Interviewer: The starting design is an antibody Fv against a nucleic acid-binding protein from Leptospira.

Target: MRIVLDANVIISALISNGLSHQVVDICIDDHEVFMSKALNTEVLNFFVRKVKTTIDEKHRIAKFLDELGPEIVPKGKPPVICRDKNDNHVLHLVQTCSARILISGDQDLLVLKKHEHTPILTPRQFLEVLNSGKLDGENFA

Starting design: VH: QVQLQESGPGLVKPSETLSLTCTVSGFLVSGYIHHWVRQAPGKGLEWLGVIFRLGITKYNTPFTSRLTISVDTSKNQFSLKLSSVTAADTAVYYCARQDDIGLAHWGQGTLVTVSS VL: EIVLTQSPDFQSVTPKEKVTITCRASQSVDTGLHWYQQKPDQSPKLLIKHASESVSGIPSRFSGSGSGTDFTLTINSLEAEDAATYYCQQSYQLLLTFGQGTKLEIK

Here is the predicted structure of the unmutated complex.
């Protein structure tokens, strides 16, 4: 499946051993992950500003993000969804790559439930869909 | 079964480098987040530092100039080096794996004595 | 640095009694506080995570409560095997800290 992971899922996968880590590993192994410049920058800025990583550590994170999936340039009209402009760039990426799923831990995105035809799921909800083959009681293809 | 085991010299001379290895089994060292914690005799637990995935490290403030934590994926191990040791560094040293956010798996601990 | 202060430092207790141990944080840690048990000559053992969440394999007599700055570990019916030192630990801030410990002894 074509998948977009928001920045906090990627960050959480690197700094915790919770469901975000498990989800990212599944996506790397079995799915197609897509990245953007804005998404890469958001992840790197978290590590530089909040974790205060060294230059060598930053380069390792950047290499991981490169290997996670191809960086594409979002095209077309960007979405204008209120609240947080950082959420708009990830929705723009979802549109551009025609993502089947957006995986997020951000309540501002999760409250939308979907963007156009792309459901927005928590890491837990994604694992439940993989396990059952269903979303909201309907078959997920 | 998840297991962690510390190994290294039990006696280190002052001013030298304390070096310990944690050998893990039942999981790949690269897939998890690892901590070192120590306990001076009769004292409480003291957090030393963490190594995240991708080799990103963070150390407790008093140790930032002396402490190195590293991973060897080929041996399924992570390690601690503490330079310029004194008698104050005498402690039981524990390695631990973080599950979610808690330190759910610990090694048995190894006593390191710093003495002439 | 977030300082965790436990109370009491030491308590002599009778089996079957209810025991409470407190942990006070110098600033809010939300629910990012965890409890550990350390028996003599053993490594620490995680008892409670996220202030109040149970850990698999831990007896139900152990429970946790609180948020923000004030936290409590409760042992509802103490058993002799519960004689140990108990530590709180915060993970809200990246530089993790432990409380100073509370030692429980059996009368």
């Amino acid at each position: 499946m074509r998948i977009v992971l928001d920045a906090n899922v990627i960050i959480s996968a690197l700094i915790s051993n919770g469901l975000s880590h498990q989800v990212v590993d599944i996506c790397i192994d079995d799915h197609e992950v897509f990245m953007s410049k804005a998404l890469n920058t958001e992840v790197l800025n978290f590590f530089v500003r909040k974790v205060k990583t060294t230059i060598d550590e930053k380069h390792r994170i950047a290499k991981f993000l490169d290997e996670l999936g191809p960086e594409i340039v979002p095209k077309g009209k960007p979405p204008v969804i209120c609240r947080d402009k950082n959420d708009n760039h990830v929705l723009h990426l979802v549109q551009t790559c025609s993502a089947r799923i957006l995986i997020s831990g951000d309540q501002d995105l999760l409250v939308l439930k979907k963007h156009e035809h792309t459901p927005i799921l928590t890491p837990r909800q994604f694992l439940e869909v993989l396990n059952s083959g269903k979303l909201d009681g309907e078959n997920f293809a | 079964q998840v297991q962690l085991q510390e190994s290294g010299p039990g006696l280190v001379k002052p001013s030298e480098t304390l070096s310990l290895t944690c050998t893990v089994s039942g999981f790949l060292v690269s897939g998890y987040i690892h901590h070192w914690v120590r306990q001076a005799p009769g004292k409480g637990l003291e957090w030393l530092g963490v190594i995240f995935r991708l080799g990103i490290t963070k150390y407790n403030t008093p140790f930032t100039s002396r402490l190195t934590i590293s991973v060897d994926t080929s041996k399924n191990q992570f390690s601690l080096k503490l330079s310029s040791v004194t008698a104050a560094d005498t402690a039981v040293y524990y390695c631990a794996r973080q599950d979610d956010i808690g330190l759910a798996h610990w090694g048995q601990g190894t006593l390191v004595t710093v003495s002439s | 640095e977030i300082v965790l202060t436990q109370s009491p430092d030491f308590q002599s207790v009778t089996p079957k009694e209810k025991v409470t141990i407190t942990c006070r944080a110098s600033q809010s840690v939300d629910t990012g506080l965890h409890w550990y048990q350390q028996k003599p000559d053993q490594s620490p053992k995680l008892l409670i995570k996220h202030a109040s969440e149970s850990v698999s394999g831990i007896p139900s007599r152990f429970s946790g409560s609180g948020s923000g700055t004030d936290f409590t570990l409760t042992i509802n019916s103490l058993e002799a095997e519960d004689a140990a030192t108990y530590y709180c630990q915060q993970s809200y801030q990246l530089l993790l800290t432990f409380g100073q410990g509370t030692k429980l002894e059996i009368k």

How does it sit on the target?

Designer: Every structure and outcome here is computed, not measured. Numbering is sequential along each chain; antibody residues carry VH or VL, and unmarked residues are the target's.

CDR-H2 supplies most of the interface. VH Leu54 rests against Leu14, Ile61 and Phe64, and VH Ile56 against Phe47, Glu57 and Ile61, a largely hydrophobic surface formed by helices. VH Thr57 and VH Lys58 add hydrogen bonds, while VH Ile33 and VH Arg53 meet the loop at Ser16 and Asn17.

Interviewer: The first round is VH R53S. What happens?

Designer: The arginine hydrogen-bonds to Asn17, His21 and the backbones of Ala13 and Ser16. With serine, predicted affinity falls sharply. No reliable pose emerges; serine is probably too short to span this site.

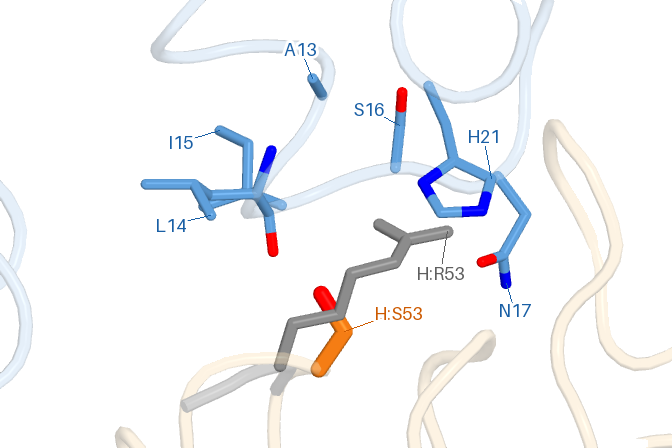
VH R53S overlaid on the starting pose near Asn17 and His21, with the old side chain gray, the new one orange and target residues blue. Dashes in these pictures mark polar contacts in a single prediction; a bond that most other predictions lack is treated as absent in the text.

Interviewer: And VH R53F?

Designer: It replaces the same hydrogen-bonding arginine, scores above the start and becomes the current lead. The ring lies against Leu14, Asn17 and His21, although VH Gln98 loses its backbone hydrogen bond to Asn17. Broad nonpolar packing seems to suit this spot better than the polar network.

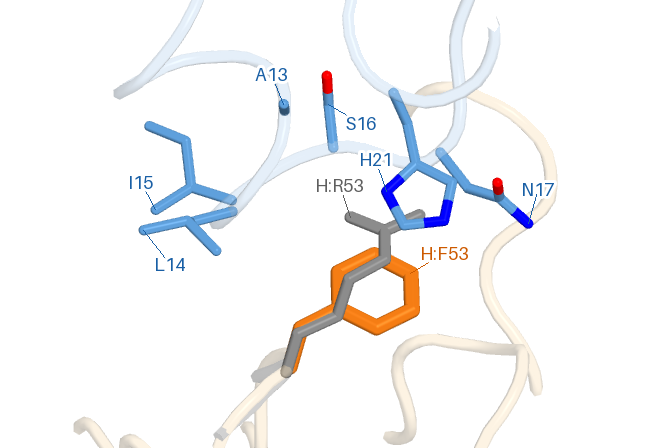
VH R53F beside Leu14, Asn17 and His21.

Interviewer: What about VH Y32H, in CDR-H1?

Designer: The tyrosine only grazes Asn17. Predicted binding is stronger with histidine, so it joins VH Phe53 in the current lead. Histidine also just brushes Asn17, so the contacts don't explain the gain.

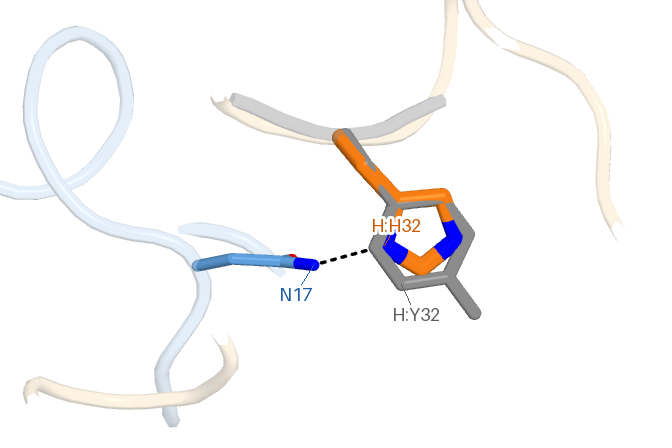
VH Y32H next to Asn17.

Interviewer: How does VH G31R with VH F53P fare?

Designer: The glycine scarcely reaches Asn17. The phenylalanine, besides its packing, now shares a backbone hydrogen bond with Leu14. The pair scores far below the current lead and gives no dependable pose. Proline lacks both an aromatic ring and a backbone NH, which may matter, but either change could be responsible.

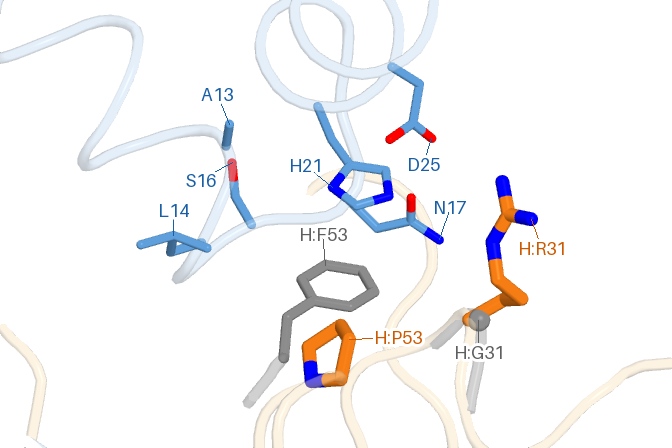
VH F53P and VH G31R overlaid on the earlier pose near Leu14, Asn17 and His21.

Interviewer: Next is VH F53E with VL L94I.

Designer: The phenylalanine covers Leu14, Asn17 and His21, and the CDR-L3 leucine touches Val51. Predicted affinity drops steeply. Glutamate hydrogen-bonds to His21 without replacing the ring's packing, isoleucine hardly reaches Val51, and VH Lys58 stops packing there too. Lost nonpolar contact at either site could account for it.

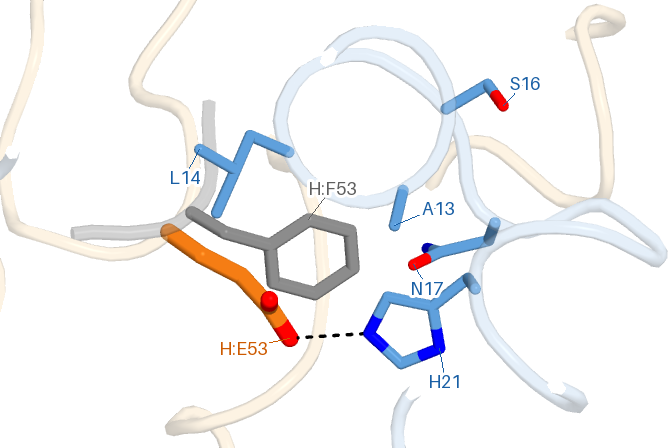
VH F53E near Leu14, Asn17 and His21.

Interviewer: What about VH F53S together with VH I56H?

Designer: These replace the ring beside Leu14 and His21 and the isoleucine against Phe47 and Ile61. The combination is computed to be strongly unfavorable. Its placement is uncertain, plausibly because both hydrophobic anchors become polar at once.

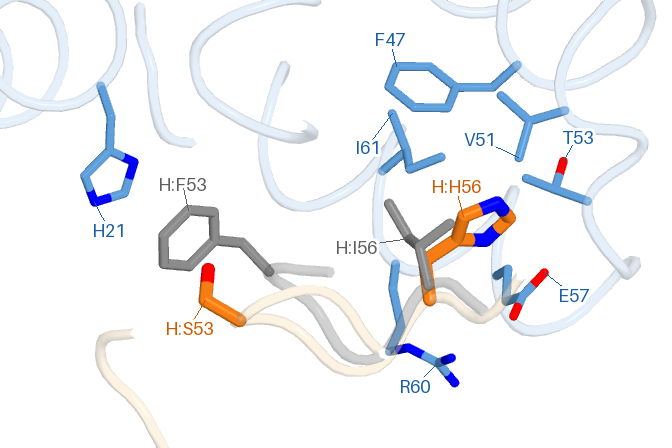
VH F53S and VH I56H overlaid on the earlier pose near His21, Phe47 and Ile61.

Interviewer: Further along that loop, what do VH T57R and VH K58W do?

Designer: The threonine hydrogen-bonds to Glu57 through backbone and side chain, while the lysine leans on Val51 and bonds to its backbone. Predicted binding is weaker. Arginine keeps the backbone bond and forms a salt bridge with Glu57, but comes close to the positive Arg60. Tryptophan lies along Lys50, Val51 and Lys52 without lysine's hydrogen bond. Repulsion or that missing bond may outweigh the added contact.

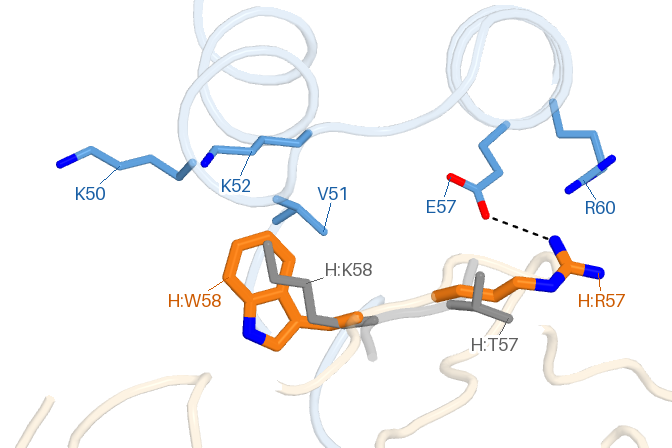
VH T57R and VH K58W among Lys50, Val51, Glu57 and Arg60.

Interviewer: And VH I56F alone?

Designer: The isoleucine sits against Phe47 and Ile61. This variant scores far below the current lead. The ring touches Phe47, Val51 and Glu57 but loses Ile61, suggesting that shape matters here as well as hydrophobicity.

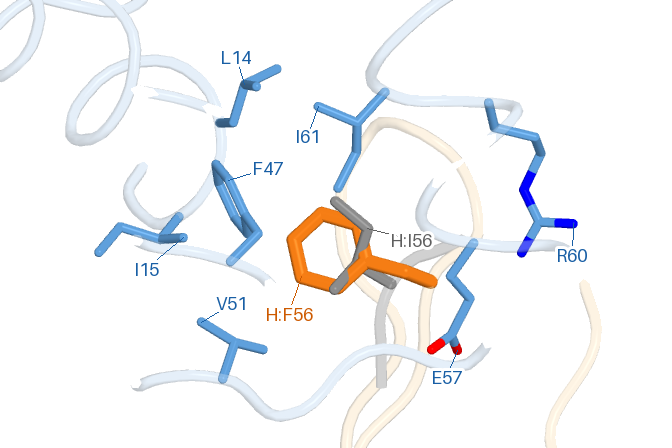
VH I56F near Phe47, Val51, Glu57 and Ile61.

Interviewer: The next round pairs VH F53Q with VH I56A.

Designer: Again the old residues cover Leu14 and His21 at one site, Phe47 and Ile61 at the other. Predicted affinity falls a long way, and no pose can be trusted. Glutamine is polar and alanine small, so both patches probably lose packing, though their shares can't be separated.

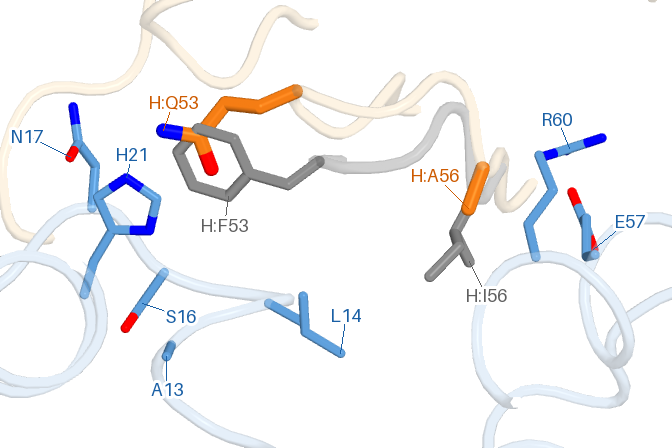
VH F53Q and VH I56A overlaid on the earlier pose near Leu14, His21 and Glu57.

Interviewer: What about VH I33V with VH F52Y?

Designer: Both old residues touch Ile15, and the isoleucine also meets Ser16. Predicted affinity rises, and both changes enter the current lead. Valine keeps only Ser16, while tyrosine stays on Ile15. Elsewhere, VH Phe53 gains Ser16, VL Leu94 gains Phe46, and VH Lys58 moves its hydrogen bond from the backbone of Val51 to that of Lys50. The interface may settle more snugly, but neither change can be credited alone.

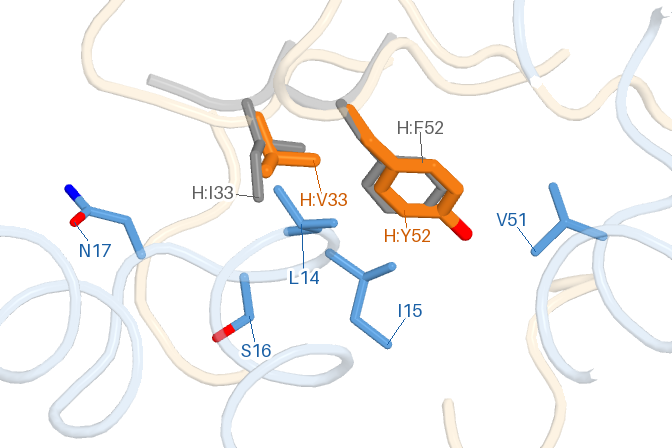
VH I33V and VH F52Y beside Ile15 and Ser16.

Interviewer: How does VH I56L compare?

Designer: The isoleucine still contacts Phe47 and Ile61. Leucine scores below it. It retains both partners and adds Glu57, but VL Leu94 loses Val51. Moving the side chain's branch point may shift how the antibody sits.

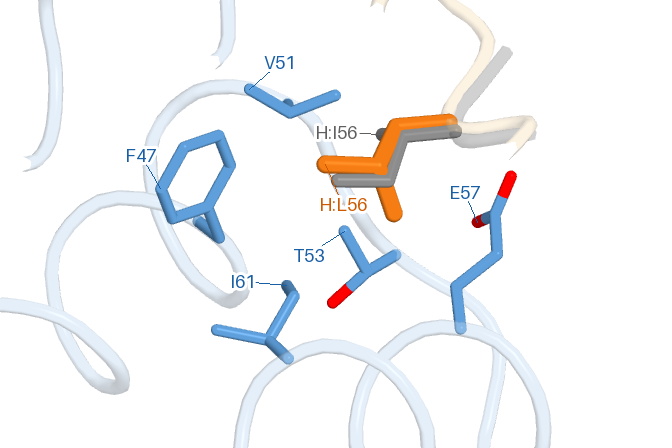
VH I56L against Phe47, Glu57 and Ile61.

Interviewer: And the opposite swap nearby, VH L54I?

Designer: The leucine nestles among Leu14, Ile61 and Phe64, its backbone hydrogen-bonded to Arg60. The change is computed to be unfavorable. All those contacts persist, though VL Leu94 again loses Val51. A subtle shape mismatch is possible, but the local contacts don't show one.

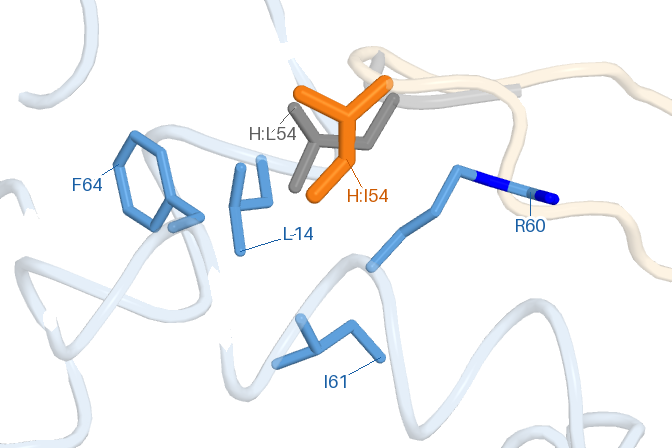
VH L54I among Leu14, Arg60, Ile61 and Phe64.

Interviewer: What does VH F53R do in this background?

Designer: The ring now touches Leu14, Ser16, Asn17 and His21. With arginine, predicted binding is much weaker. It keeps Leu14 and His21, hydrogen-bonds to the latter and forms a salt bridge with Asp25, but no longer packs against Ser16 or Asn17. The current lead's hydrogen bonds from VH Gly31 and VH His32 to Asn17 also vanish, although VH Gln98 regains its own. The salt bridge apparently cannot offset a poorer fit to that loop.

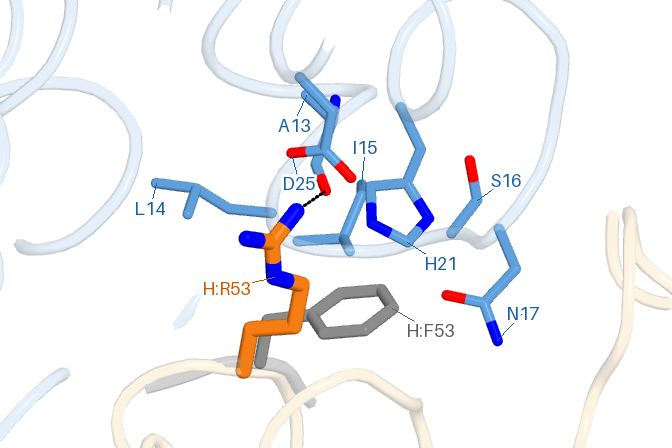
VH F53R near Leu14, Asn17, His21 and Asp25.

Interviewer: Next come VH K58Y and VH D100T.

Designer: The lysine bonds to the Lys50 backbone and touches Val51; the CDR-H3 aspartate skims Ser16, Asn17 and Gly18. Predicted affinity is about unchanged, so the current lead stays. Tyrosine keeps Val51 without the hydrogen bond, threonine's backbone bonds to Ser16, and VL Leu94 loses Phe46 and Val51. Gains and losses may cancel.

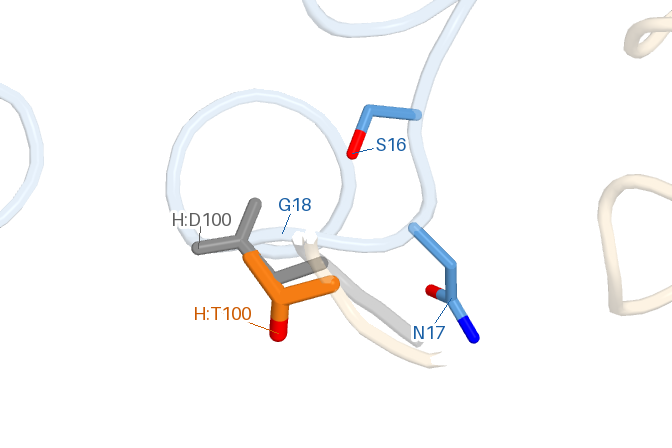
VH D100T beside Ser16, Asn17 and Gly18.

Interviewer: And VH K58N with VL L94R?

Designer: The lysine has those same contacts, and the leucine rests on Phe46, Lys50 and Val51. The pair scores below the current lead. Asparagine touches Val51 but lacks the hydrogen bond, while arginine keeps leucine's partners and adds Ile15. The cost could be the lost bond, or a positive charge beside Lys50 on a mostly nonpolar patch.

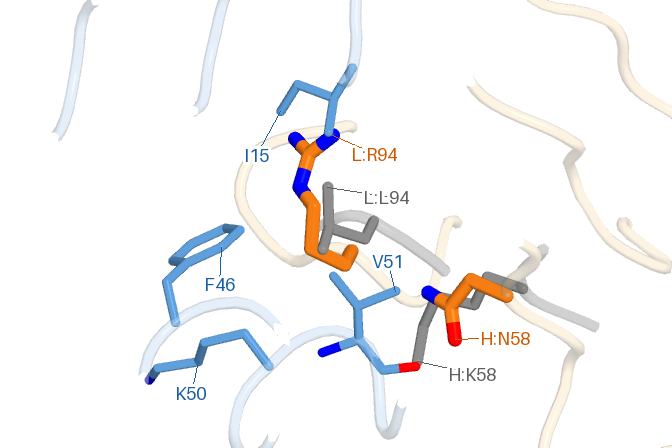
VL L94R and VH K58N near Ile15, Phe46, Lys50 and Val51.

Interviewer: What about VH F53M?

Designer: It replaces the ring spanning Leu14, Ser16, Asn17 and His21. Predicted affinity falls, though less than with arginine. Methionine preserves the backbone bond to Leu14 and all that packing except Ser16. A flexible nonpolar chain seems only a partial substitute for a flat ring.

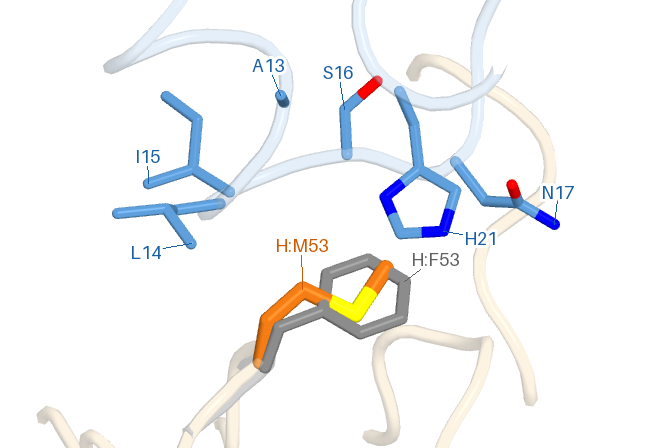
VH F53M beside Leu14, Ser16, Asn17 and His21.

Interviewer: And VH F53S with VH I56R?

Designer: That removes the same ring, plus the isoleucine on Phe47 and Ile61. Predicted binding is far weaker, with no convincing pose. Lost ring packing and a charge facing hydrophobic residues could both contribute.

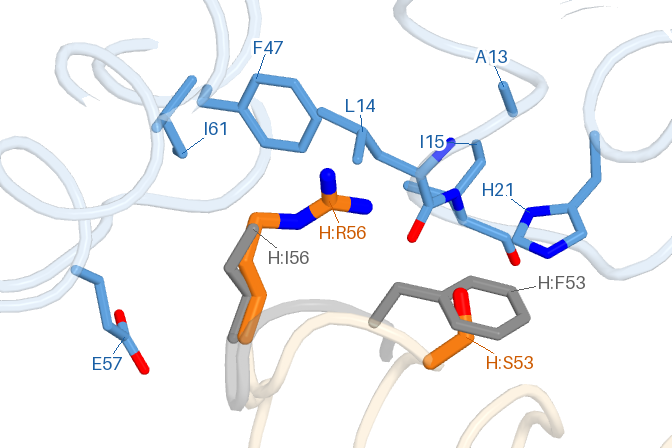
VH F53S and VH I56R overlaid on the earlier pose near Leu14, His21, Phe47 and Ile61.

Interviewer: Which design ranks highest overall?

Designer: The one carrying VH Y32H, I33V, F52Y and R53F. It scores far above the start, and its interface is predicted with confidence.

Final design: VH: QVQLQESGPGLVKPSETLSLTCTVSGFLVSGHVHHWVRQAPGKGLEWLGVIYFLGITKYNTPFTSRLTISVDTSKNQFSLKLSSVTAADTAVYYCARQDDIGLAHWGQGTLVTVSS VL: EIVLTQSPDFQSVTPKEKVTITCRASQSVDTGLHWYQQKPDQSPKLLIKHASESVSGIPSRFSGSGSGTDFTLTINSLEAEDAATYYCQQSYQLLLTFGQGTKLEIK

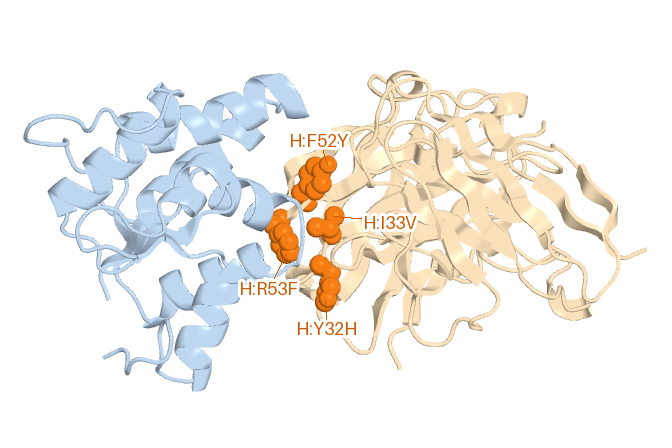
The whole final complex, with the target pale blue, the antibody pale orange and side chains that differ from the start as orange spheres.

Interviewer: So what does this target want from a binder?

Designer: The predictions favor a closely fitted hydrophobic CDR-H2: VH Phe53 across Leu14, His21 and the loop between them, VH Leu54 against Leu14, Ile61 and Phe64, and VH Ile56 against Phe47 and Ile61.

Around that core, they favor VH His32 near Asn17 and the pairing of VH Val33 with VH Tyr52 at Ser16 and Ile15. The top design also keeps hydrogen bonds from VH Thr57 and VH Lys58 and nonpolar contact from VL Leu94, though no variant isolates their roles.

They argue against small or charged replacements for VH Phe53, a bulky ring in place of VH Ile56, and even leucine–isoleucine swaps in the core. In these models, a new salt bridge is no guarantee of improvement, and side-chain fit appears to matter more.